Engineer: The target is the putative catalytic core domain of a Streptomycetaceae MazG NTP pyrophosphohydrolase: MADRTWEQVDRLRKWLDEEAAEASPADVRLLRVLKIGEEFGEAAEALHGALGANPRKGRSHDWPDVQKELADVIVTAMVALATISPDARHVFDERLDALVDRVLPQSGS

The starting nanobody, numbered sequentially along its chain, is: QVQLQESGGGLVQAGGSLRLSCAASGNSDGFKIMGWYRQAPGKEREFVAAIVRNGITAYADSVKGRFTISRDNAKNTVYLQMNSLKPEDTAVYYCASLIRFYWGQGTQVTVSS

Here is the predicted structure of the unmutated complex.
Amino acid sequence: MADRTWEQVDRLRKWLDEEAAEASPADVRLLRVLKIGEEFGEAAEALHGALGANPRKGRSHDWPDVQKELADVIVTAMVALATISPDARHVFDERLDALVDRVLPQSGS
Amino acid sequence: QVQLQESGGGLVQAGGSLRLSCAASGNSDGFKIMGWYRQAPGKEREFVAAIVRNGITAYADSVKGRFTISRDNAKNTVYLQMNSLKPEDTAVYYCASLIRFYWGQGTQVTVSS
Repeated sequence: MADRTWEQVDRLRKWLDEEAAEASPADVRLLRVLKIGEEFGEAAEALHGALGANPRKGRSHDWPDVQKELADVIVTAMVALATISPDARHVFDERLDALVDRVLPQSGS
Repeated sequence: QVQLQESGGGLVQAGGSLRLSCAASGNSDGFKIMGWYRQAPGKEREFVAAIVRNGITAYADSVKGRFTISRDNAKNTVYLQMNSLKPEDTAVYYCASLIRFYWGQGTQVTVSS
């Protein structure tokens, strides 16, 4: 499951690299990191639409829209990580382990 | 396609301030992430600042705390407020669409000591 996910993310990254073939590597990295922010903005917009009700207009979004936008944020961040790291899975796994160790207390004396 | 038009460059004394503007027109997807680059004589073009449509910003370390990027989405206009200017800020400043990897024609900023 995790191996297939990172494999598909890497396929997406390679496809996007073809679209950006004439751009400098520095500009591609900048774009892909900032795109996480753009996707987050779309998630926030969907959230506002799901929470807001205008009696004349109704709700513009629902919670499935928010779920879809959150998934886009996750995929975009994975693509960005794969763009700047040759070993994105390892970077992610090490960070996750560190957070779990810090946040989830162990029984002590 | 996007069209980018910079303005606001000029000559200013060290320690002074200047505000650049970039009017953008064309395909709105190209305006989602906008920025400023600069190129000093004999140097490569370098990143200065970027702004996402929702207000998220990024800055080069050399300008952080002195420059502020902002945007007016209703006018499709991006601004660069440059304070505490130094002679090393002297360059041609380019507005950019990061989505399209596209730059404007540039505007000259000259900071005298």

Where does it sit?

Analyst: On a mostly helical surface, where target L30, L31 and L34 lie among charged residues such as D27, K35, E38 and E42. All structures and binding outcomes here are predictions from modeled complexes, not measurements.

Engineer: Take D29E/A58V. Binder D29 in CDR1 has no stable contact, and A58 in CDR2 grazes target L34. Does this make a weaker binder?

Analyst: It is predicted to be stronger, in fact, and becomes the current lead. E29 stays unengaged, while V58 packs against target L34. Better hydrophobic contact is plausible, though neither mutation appears alone.

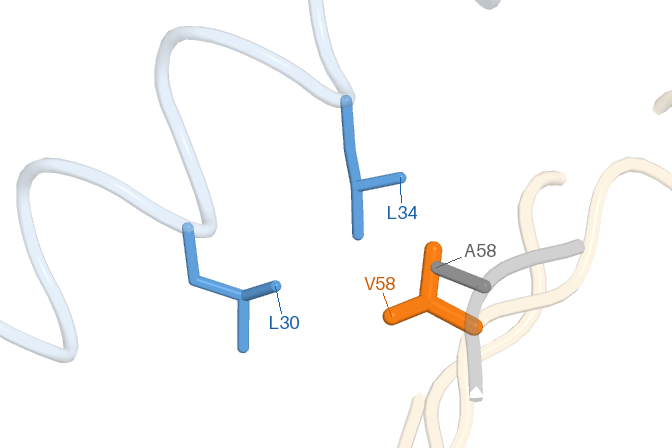
A58V beside target L30 and L34, with the old side chain gray, the new one orange and target residues blue. Dashes in these pictures mark polar contacts in a single prediction; the text goes by what most predictions agree on, which may be fewer bonds.

Engineer: Binder V52 in CDR2 rests on target L34 and E38. Is V52T worse than the current lead?

Analyst: Yes, its predicted binding is worse. Threonine keeps both contacts, but its hydroxyl finds no target partner in this pose. Nearby contacts form while CDR3 loses several, which may explain the decline.

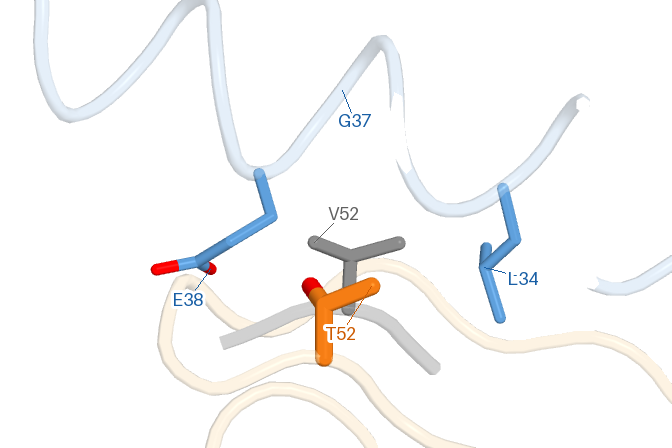
V52T with target L34, G37 and E38.

Engineer: Binder G30 in CDR1 makes no lasting contact. Does G30L outperform the current lead?

Analyst: No, it is expected to underperform. Leucine finds no steady partner either, and binder F101 loses target A20 and V28. Local contacts don't explain why.

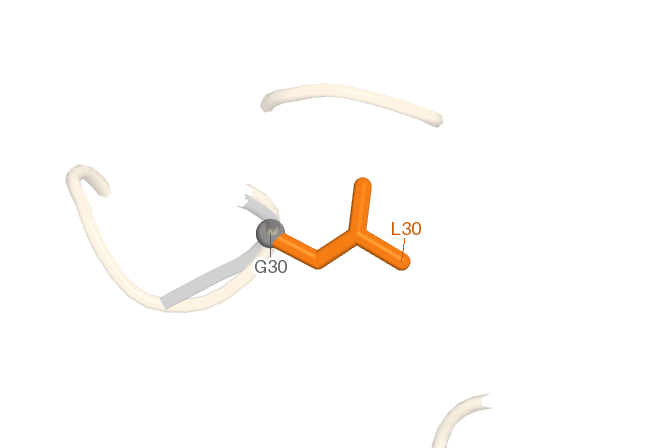
G30L, with no target residue near enough to draw.

Engineer: In CDR3, L98 contacts target L30, I99 brushes target L31, and F101 lies against target A20, A23, D27, V28 and L31. Would L98F/I99L/F101Q compromise the hold?

Analyst: Yes, severely, by prediction. No reliable pose emerges. Glutamine may suit that largely nonpolar patch poorly, but the three mutations can't be separated here.

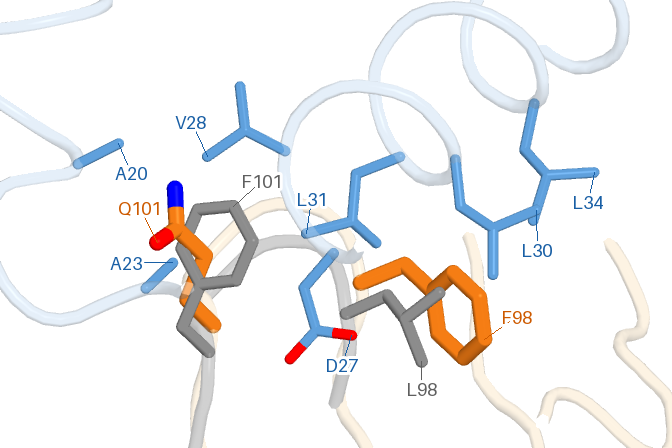
F101Q and L98F near target A23, D27, L30 and L31.

Engineer: Assess L98I/F101L, which replaces the residues on target L30 and the A20-to-L31 patch. Does it gain or lose affinity?

Analyst: It is predicted to lose a great deal, with no dependable pose. Both replacements are hydrophobic, so shape probably matters too.

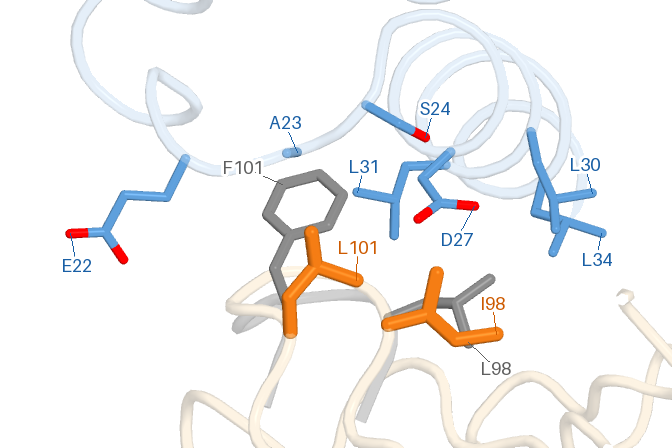
F101L and L98I near target A23, D27, L30 and L31.

Engineer: Might L98F alone, changing the leucine on target L30, weaken binding?

Analyst: Yes, it is modeled as far weaker, and its placement is uncertain. A rigid aromatic ring may not fit where leucine does.

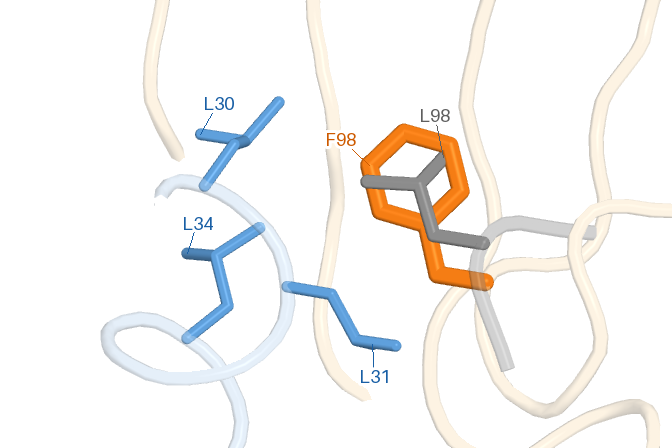
L98F with target L30, L31 and L34.

Engineer: Back at the valine on target L34 and E38, is V52E worse than the current lead?

Analyst: Yes, it is computed to bind worse. Glutamate keeps those contacts, adds target G37 and hydrogen-bonds to the E38 backbone. It also brings its negative charge near E38's, and repulsion probably outweighs the gains.

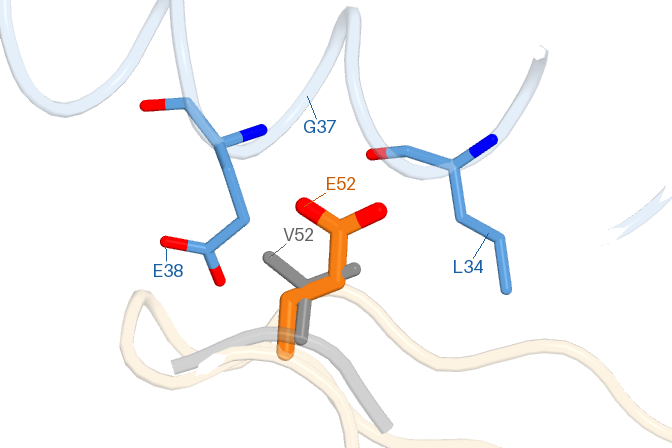
V52E with target L34, G37 and E38.

Engineer: Does F101L alone, replacing the ring on target A20, A23, D27, V28 and L31, outperform the current lead?

Analyst: No, it underperforms badly in the predictions, with no convincing pose. Leucine is probably too small to cover that patch.

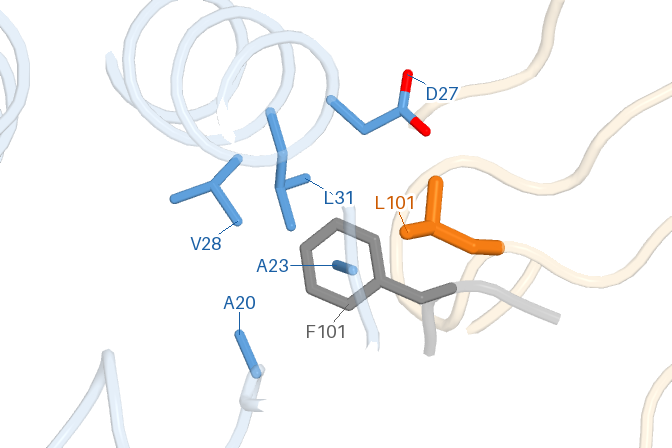
F101L with target A20, A23, D27, V28 and L31.

Engineer: Binder G30 and F31 lack steady contacts, and N54 in CDR2 hydrogen-bonds to the target G37 backbone. Would G30L/F31L/N54K compromise the hold?

Analyst: Unlikely; the predicted hold tightens, making this the current lead. The pose shifts. K54 packs along target E38, G41 and E42, makes a backbone hydrogen bond with E38, and forms a salt bridge with E45. Binder L30 skims target W15, binder L31 stays unengaged, and binder K32 gains a salt bridge to target E39. Lysine suits this acidic stretch, and G30L alone fared worse, but N54K's share isn't isolated.

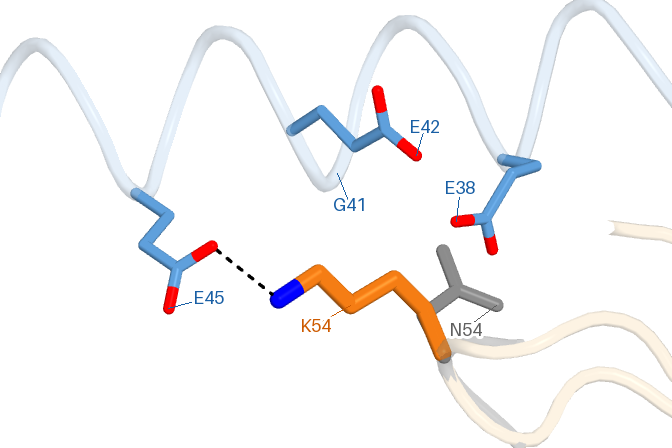
N54K with target E38, G41, E42 and E45, the old binder laid onto the new pose.

Engineer: Binder I33 in CDR1 now sits against target L31, L34 and K35. Does I33P gain or lose affinity?

Analyst: The model expects a large loss and gives no trustworthy pose. Proline removes a backbone NH and restricts the chain, so it may distort the loop's base.

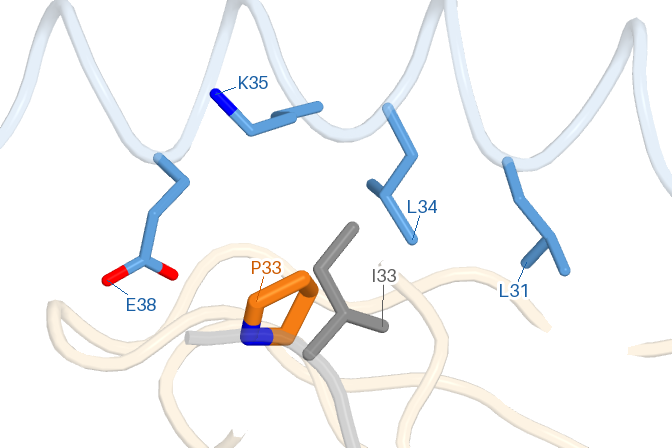
I33P with target L31, L34, K35 and E38.

Engineer: Binder V52 still touches target L34 and E38. Does V52T on the current lead make a weaker binder?

Analyst: It is predicted to be stronger, and is carried forward. Threonine keeps both contacts and now hydrogen-bonds to target E38. The shifted pose probably gives its hydroxyl the partner it lacked before, showing how a mutation can depend on its background.

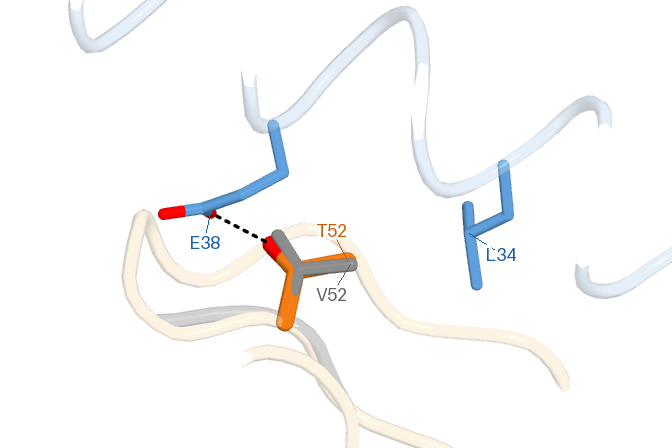
V52T with target L34 and E38.

Engineer: Binder I33 contacts target L34 and K35, I56 in CDR2 contacts target L34 and G37, and L98 now contacts target L31. Is I33D/I56Y/L98V worse than the current lead?

Analyst: Yes, far worse in prediction, with no reliable placement. Charge beside a leucine, extra bulk or a shortened side chain could each disrupt packing; none can be singled out.

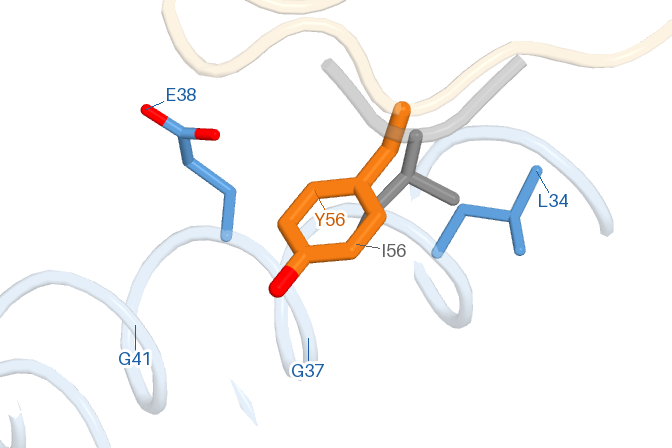
I56Y with target L34, G37, E38 and G41.

Engineer: Binder I99 now leans on target K35. Does I99P outperform the current lead?

Analyst: No, it is computed to underperform. Proline keeps target K35 and adds L16, while binder F101 loses target V28. Backbone strain is possible, but the contacts don't settle it.

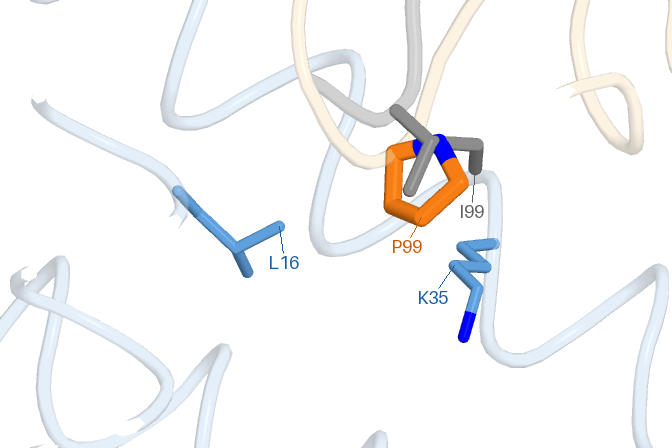
I99P with target L16 and K35.

Engineer: Would I99W, replacing that same isoleucine on target K35, compromise the hold?

Analyst: Unlikely; the modeled hold tightens, and this becomes the current lead. Tryptophan keeps target K35 and reaches L12 and L16. Its broad ring probably buries more hydrophobic surface, outweighing the contacts lost with target L34 and V28.

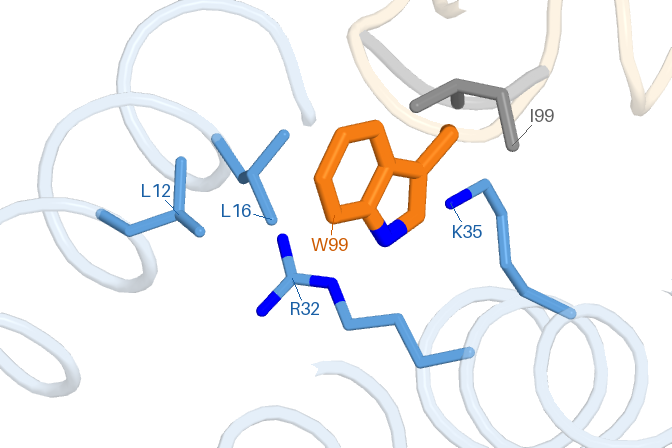
I99W with target L12, L16, R32 and K35.

Engineer: Binder Y102 in CDR3 only grazes target W15. Does Y102L gain or lose affinity?

Analyst: It is expected to lose affinity. Leucine makes no stable contact, and binder F101 trades target E19 for V28. The tyrosine may help position the loop.

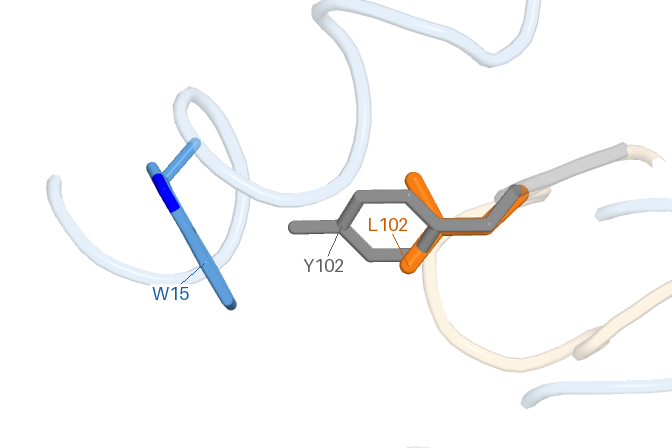
Y102L with target W15.

Engineer: Binder E29 now forms a salt bridge with target K35, though near E39's like charge. Binder K32 packs on target K35, E38 and E42 and bridges to E39 and E42. W99 covers target L12, L16 and K35. Does E29D/K32H/W99M weaken binding?

Analyst: Yes, the predicted weakening is large. D29 loses steady contact, H32 only brushes the glutamates, and M99 keeps just target K35. Lost salt bridges and lost packing may both contribute.

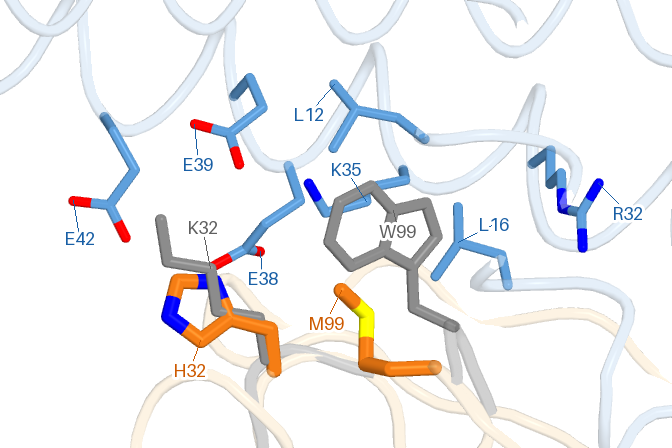
K32H and W99M near target L12, L16, K35, E39 and E42.

Engineer: Which design is best overall?

Analyst: The one carrying D29E/G30L/F31L/V52T/N54K/A58V/I99W, predicted to bind far better than the start, with a confidently modeled interface: QVQLQESGGGLVQAGGSLRLSCAASGNSELLKIMGWYRQAPGKEREFVAAITRKGITVYADSVKGRFTISRDNAKNTVYLQMNSLKPEDTAVYYCASLWRFYWGQGTQVTVSS

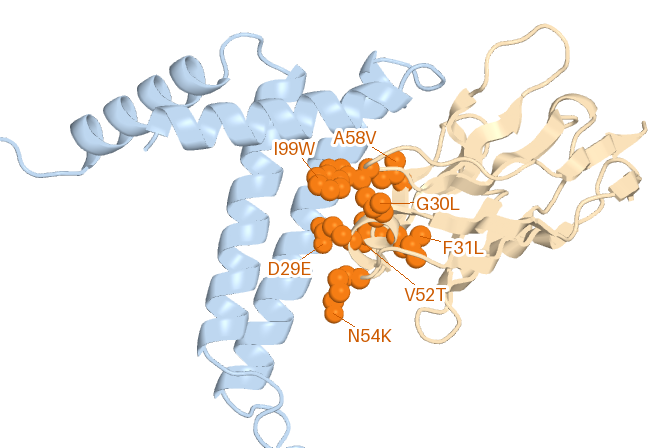
The final complex, target pale blue and binder pale orange, with side chains that differ from the start as orange spheres.

Engineer: What does this target want from a binder?

Analyst: The predictions favor hydrophobic packing flanked by positive charge. Binder L98 and F101 meet target L31 and the patch around A20 and A23, W99 reaches target L12 and L16, and I56 and V58 cover target L34. Binder K32, R53 and K54 pair with the target's glutamates from E38 to E45, while R100 meets E18 and E19, though none of these is changed alone. At binder position 52, threonine is favored when it can hydrogen-bond to target E38.

They disfavor glutamate at binder position 52, proline at 33 or 99, phenylalanine at 98, and leucine in place of the aromatic rings at 101 and 102.